Q: The target is the PH domain of human Docking protein 3: PIKDGILYQQHVKFGKKCWRKVWALLYAGGPSGVARLESWEVRDGGLGAAGDRSAGPGRRGERRVIRLADCVSVLPADGESCPRDTGAFLLTTTERSHLLAAQHRQAWMGPICQLAF
The starting nanobody, numbered sequentially like the target, is: QVQLQESGGGLVQAGGSLKLSCTASGLTFSDYDMGWFRQIARKKREFVASIDAGSGRTNYLDSVKGRFIISRDDAKNTLYLQMNSLKPEDTAVYYCAADKGSWDIIGVKTKIYWGQGTQVTVSS

Predicted structure:
């Protein structure tokens, strides 16, 4: 991956919005696959107990993939309530919209835009 | 077909305890966030407690925190609610709920599956 780290993604359950911490991997595409953003939910209790950020495939949550070829826009999402010390941005694909937040959102938005467009 | 079936309700004196169970079928239980809601006649369903899939993180309504304990056994496809120090105000129909959730803020809303409810009556 050309970038990895913590993102937050908005999730809705029981009719309520919440932010979930995810580990994200940004790939530029090549022999290993297409340009994409992969992510999976990070276990908060696990981090607190062990500081473990190694939740690999199949540990708890499904690995989710956003193909950058499907992206139609990446825009700042000012006005959204987001986790402390983060900024939100909206990644829209042909079928879905993903609301994300990061400490340095431009550090994610820039490379994503470069790879998608 | 998804089914959620509650059990364990009944009549109990104030200060007593009950343990509710909810057995699920027709879904991959370990993928679902699970919760308990309660409803007094003619009022909106009230959130009581939830437990996340995988992480097991719990959340509670403030008025039950410290008295109720939510838990899940993914091997048995069963959700539990241990209710201690029951008060007359806890009298309600208790519903089991399952929600896989949605990461798409504009797309198709997820379906929340509900049980049929079990009556809990706390006498003074």
């Amino acid at each position: 991956p050309i970038k990895d780290g913590i993102l937050y993604q908005q999730h809705v359950k029981f009719g309520k919005k919440c932010w979930r911490k995810v580990w994200a991997l940004l790939y530029a595409g090549g022999p290993s696959g297409v340009a994409r953003l992969e992510s999976w939910e990070v276990r908060d209790g696990g981090l607190g107990a062990a500081g473990d950020r190694s939740a690999g495939p199949g540990r708890r949550g499904e690995r989710r993939v956003i193909r950058l070829a499907d992206c139609v826009s990446v825009l700042p999402a000012d006005g959204e309530s987001c986790p402390r010390d983060t900024g939100a941005f909206l990644l829209t694909t042909t079928e879905r919209s993903h609301l994300l937040a990061a400490q340095h959102r431009q550090a994610w938005m820039g490379p994503i835009c470069q790879l998608a467009f | 077909q998804v089914q959620l079936q509650e059990s364990g309700g009944g009549l109990v004196q104030a200060g007593g305890s009950l343990k509710l169970s909810c057995t699920a079928s027709g879904l991959t239980f370990s993928d679902y966030d699970m919760g308990w809601f309660r409803q007094i006649a003619r009022k909106k369903r009230e959130f009581v407690a939830s437990i996340d899939a995988g992480s097991g993180r719990t959340n509670y309504l403030d008025s039950v925190k410290g008295r109720f304990i939510i838990s899940r056994d993914d091997a048995k496809n069963t959700l539990y609610l241990q209710m201690n120090s029951l008060k007359p105000e806890d009298t309600a129909v208790y519903y089991c709920a399952a929600d896989k959730g949605s990461w798409d803020i504009i797309g198709v809303k997820t379906k929340i599956y509900w049980g049929q409810g079990t009556q809990v009556t706390v006498s003074s």

A: Every structure and outcome here comes from computational prediction at the interface, with nothing measured.

Q: In the nanobody's CDR3, I105 rests against target Q10, L90, S97 and L99, with a backbone hydrogen bond to S97. Does I105T raise predicted binding?

A: It does, and this mutant becomes the working design. Threonine keeps the backbone bond and hydrogen-bonds to target Q10. That polar match seems to outweigh losing the leucine contacts and the bond from binder W103 to target H11.

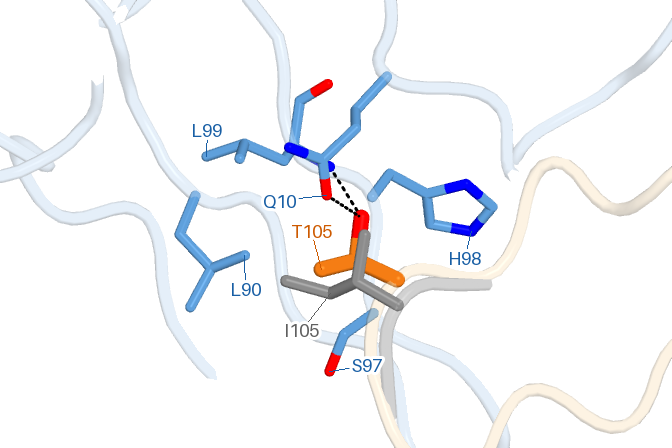
I105T beside target Q10, L90, S97 and L99, with the old side chain gray, the new one orange and target residues blue. Dashes in these pictures mark polar contacts in a single prediction; the text counts only contacts that most of the models share.

Q: Next door, D104 lies against target R96 and hydrogen-bonds to the backbone of S97. Is D104F likely to hurt the interaction?

A: Yes, it likely does. Phenylalanine touches target R96 and H98, but its ring cannot replace the bond to S97, which probably explains the drop. Binder S102 also loses its backbone bond to target H11.

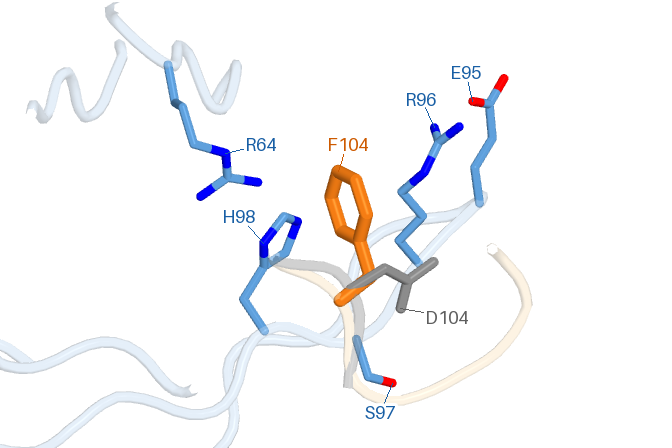
D104F with target R96, S97 and H98.

Q: Does D104S, with a small polar residue at that R96 and S97 contact, bind less well than the working design?

A: Yes, less well in the prediction. Serine still touches target R96 but misses the S97 backbone, perhaps because it is too short. New bonds from binder D33 to target H11 and binder S50 to target K13 don't compensate.

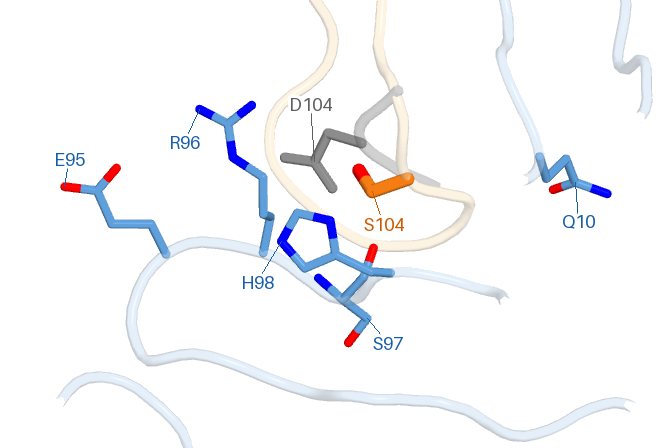
D104S with target R96, S97 and H98.

Q: G101 in CDR3 only grazes target H11, V12 and K13. Would G101N be a gain or a loss?

A: A predicted loss. Asparagine hydrogen-bonds to target R20, and some contacts form elsewhere. However, binder S102 loses its backbone bonds to target H11 and V12, and binder W103 comes off H11. A side chain here seems to disturb the loop's fit along that strand.

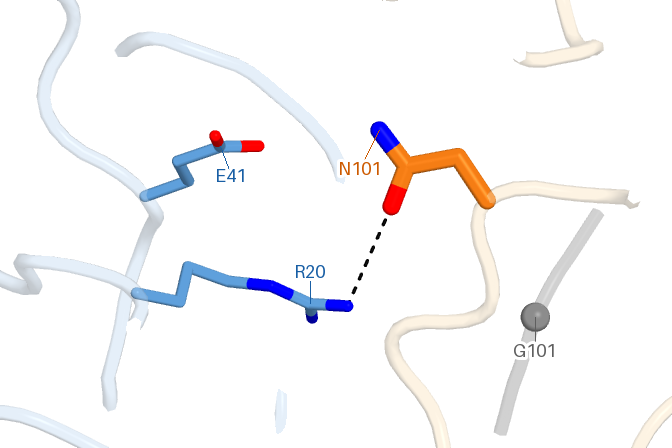
G101N near target R20 and E41, with the old binder laid onto the new pose.

Q: Back at D104, which contacts target R96 and the S97 backbone, does D104Q raise binding?

A: It doesn't; it lowers predicted binding. Glutamine touches R96 without bonding to S97, though binder D33 and W103 gain hydrogen bonds to target H11. Aspartate's particular reach and charge probably matter more than polarity alone.

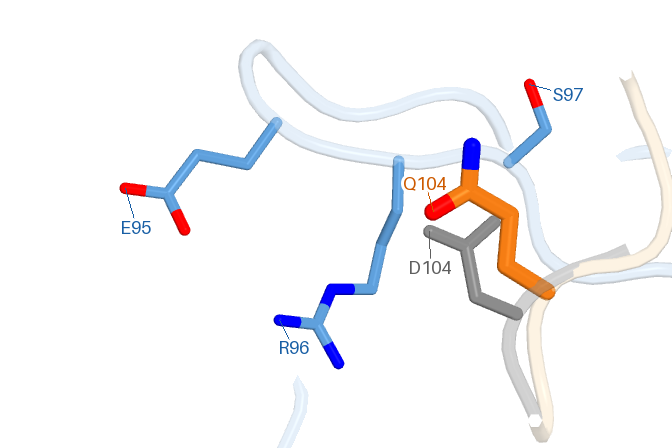
D104Q with target E95, R96 and S97.

Q: G35 in CDR1 just brushes target F14. Is G35K likely to weaken the interaction?

A: Yes, severely: the prediction finds no reliable bound arrangement. That leaves no contacts to interpret, but a long, charged side chain may crowd the space F14 occupies.

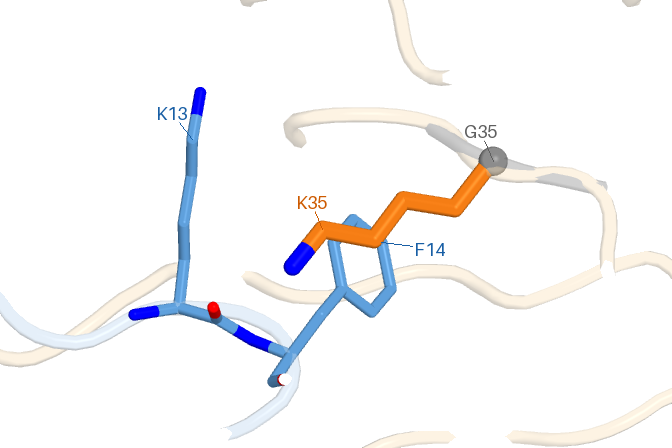
G35K near target K13 and F14, with the mutant laid onto the earlier design's pose.

Q: S50 in CDR2 also makes only glancing contact with target F14. Does S50F bind less well than the working design?

A: Yes, far less well by prediction, and again the complex can't be placed with confidence. One aromatic ring might seem a natural partner for another, but there may be no room for it.

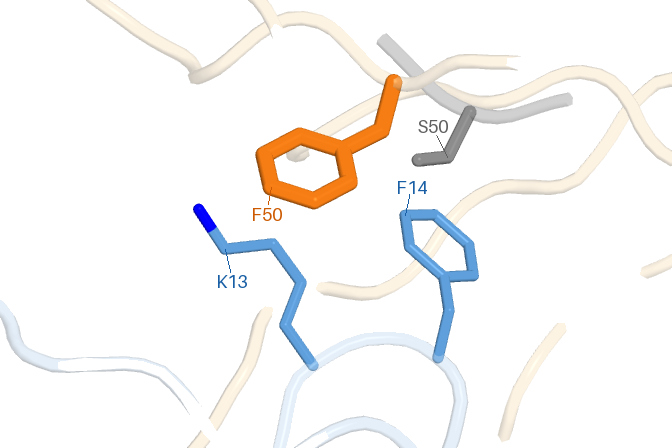
S50F with target K13 and F14.

Q: V108 in CDR3 sits against target V12. Would V108Y be a gain or a loss?

A: A predicted gain, so it joins I105T in the working design. Tyrosine stays against V12, and binder I106 now reaches target L90. The broader ring may cover V12 better and help seat the loop.

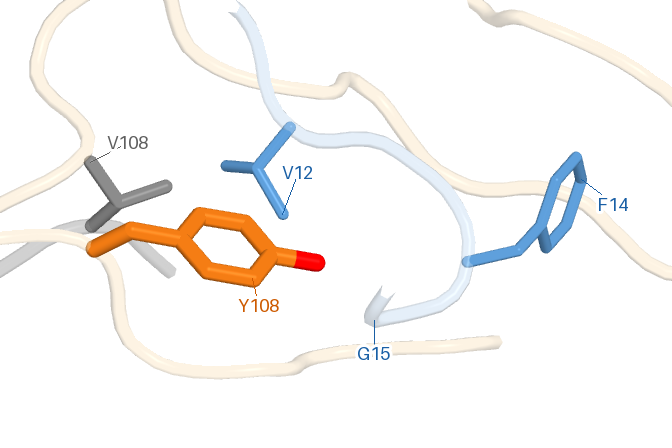
V108Y with target V12, F14 and G15.

Q: Returning to G101 and its faint contact with target H11, V12 and K13, does G101V raise binding?

A: It doesn't; predicted binding falls sharply. Valine finds no stable partner and the nanobody shifts. Binder S102 loses its backbone bond to target V12, while binder W103 loses its backbone bond to target Q9 and its contact with H11. Together with the asparagine result, this suggests the loop needs glycine's small size or flexibility.

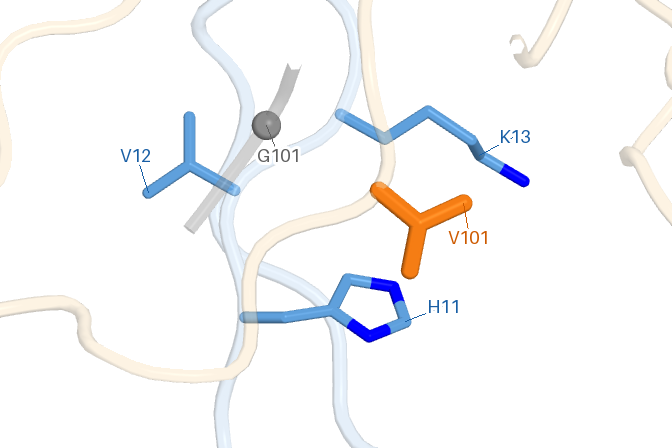
G101V with target H11, V12 and K13.

Q: W103 in CDR3 spreads across target Q9, H11, R20, V22 and R64, and its backbone hydrogen-bonds to Q9. Is W103Y likely to hurt?

A: Yes, it likely hurts a great deal. Tyrosine keeps most of those neighbors and hydrogen-bonds to target R20, but the V22 contact and the backbone bond to Q9 disappear. Tryptophan's larger ring system probably fills this site and holds the backbone in position.

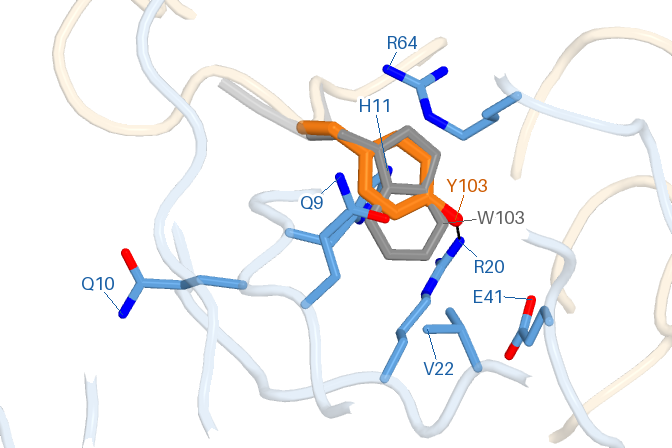
W103Y with target Q9, H11, R20, V22 and R64.

Q: D33 in CDR1 leans on target K13. Does D33Y bind less well than the working design?

A: No, it is predicted to bind far better, and the swap is carried forward. Tyrosine hydrogen-bonds to target H11 and lies against H11, K13 and F14. A ring with a polar tip appears to suit this mix of aromatic surface and lysine chain better than a small acid does.

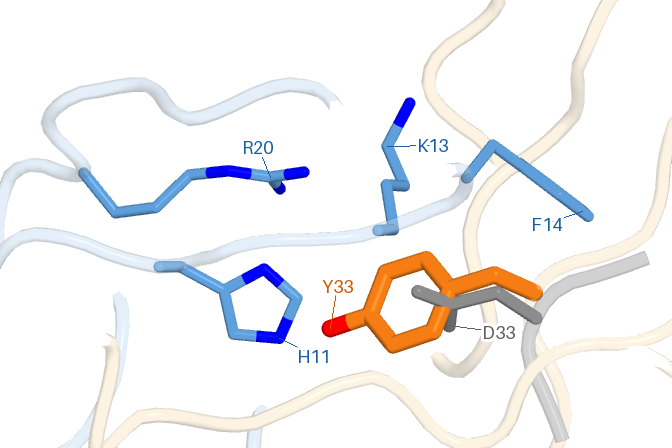
D33Y with target H11, K13, F14 and R20.

Q: With Y33 and Y108 in place, D104 touches target R96 and S97 and still bonds to the S97 backbone. Would D104S now be a gain or a loss?

A: A large predicted loss. Serine keeps only the R96 contact. Binder S50 also loses its hydrogen bond to target K13, binder R57 its salt bridge to target E41, and binder T105 its contact with target H11. The aspartate's bond may steady much of the interface.

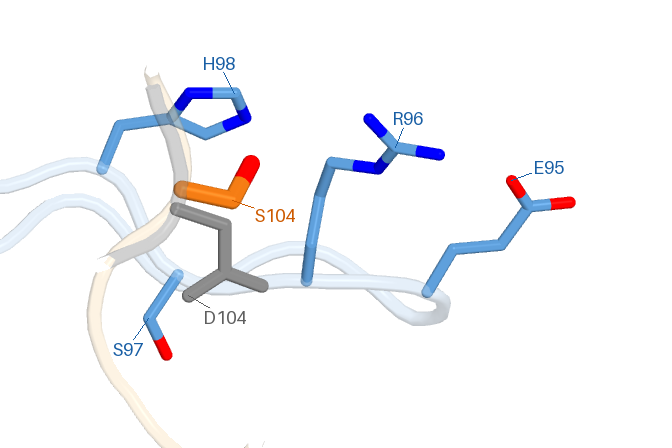
D104S with target R96, S97 and H98.

Q: G54 in CDR2 has no consistent contact with the target. Does G54Q raise binding?

A: It doesn't; predicted binding is about flat, so glycine stays. Glutamine only skims target R60, in a loop, which is probably too little to matter.

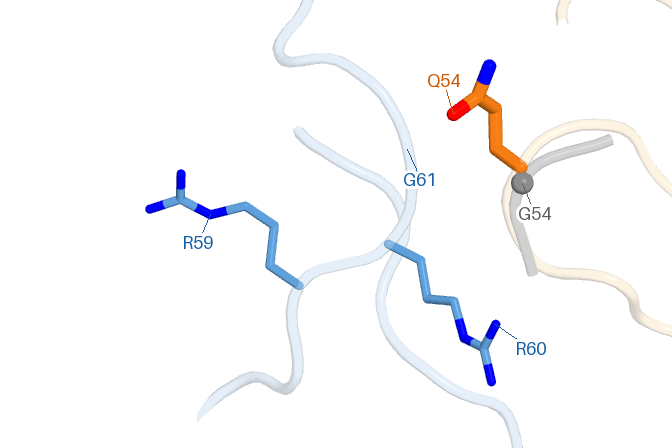
G54Q with target R59, R60 and G61.

Q: D99 in CDR3 lies against target F14 and hydrogen-bonds to its backbone. Is D99S likely to hurt the interaction?

A: Yes, the predicted drop is large. Serine still touches F14 but loses the bond. Binder Y33 comes off F14, and the links from binder S50 to target K13 and binder R57 to target E41 break. Aspartate seems to pin the F14 loop where the rest of the nanobody can engage it.

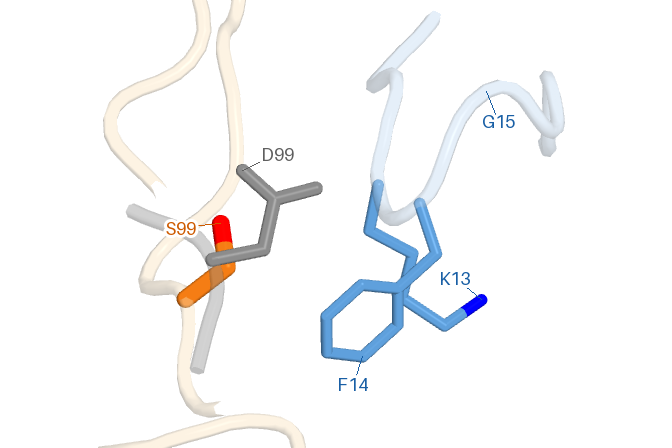
D99S with target K13, F14 and G15.

Q: S55 in CDR2 lightly touches target R60. Does S55Y bind less well than the working design?

A: No, about as well in the prediction, and the swap isn't kept. Tyrosine settles against target R43, but this contact at the rim apparently adds little.

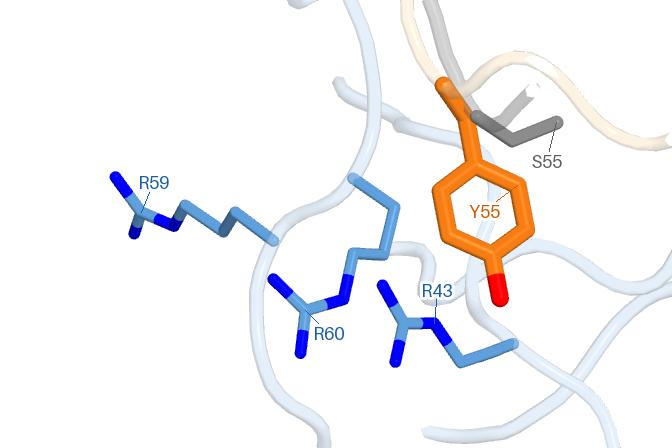
S55Y with target R43, R59 and R60.

Q: G56, also in CDR2, makes no lasting contact with the target. Would G56W be a gain or a loss?

A: Neither; predicted binding is roughly unchanged, and the working design stands. Tryptophan finds no lasting contact either, so its bulk probably sits outside the interface.

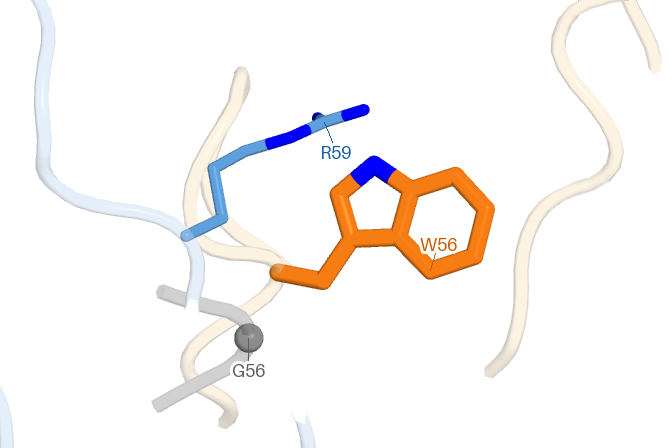
G56W near target R59.

Q: Which design comes out best overall?

A: The one carrying D33Y/I105T/V108Y, which has a confidently modelled interface and is predicted to bind far better than the start.
Its sequence is: QVQLQESGGGLVQAGGSLKLSCTASGLTFSDYYMGWFRQIARKKREFVASIDAGSGRTNYLDSVKGRFIISRDDAKNTLYLQMNSLKPEDTAVYYCAADKGSWDTIGYKTKIYWGQGTQVTVSS

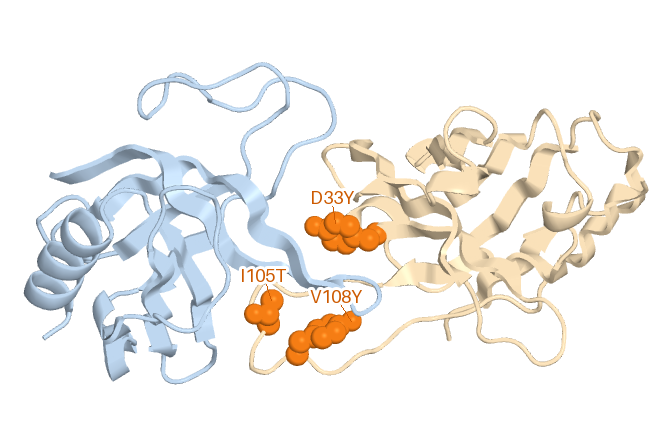
The whole final complex, with the target pale blue, the binder pale orange and side chains that differ from the start as orange spheres.

Q: What does this target want from a binder?

A: The predictions favor a CDR3 fitted closely along the target strand from Q9 to K13. On the binder, that means glycine at 101, S102 pairing its backbone with target V12, and tryptophan at 103 spanning target Q9, H11, R20 and V22. Threonine at 105 supplies a polar partner for target Q10, and tyrosine at 108 covers target V12. Aspartates at binder positions 99 and 104 hydrogen-bond to the target backbone at F14 and S97, and no replacement tried preserves those bonds.

Target F14 is surrounded by binder Y33, F37, A97, D99 and I112, with the tyrosine also bonding to target H11. Binder D52 forms salt bridges with target K13 and R20, and binder R57 with target E41 and D44, though neither position is varied here.

The predictions argue against bulk at binder positions 35 and 50, a side chain at 101, a smaller ring at 103 and giving up either backbone-binding aspartate. Larger residues at 54 to 56 are tolerated but bring no expected gain in binding.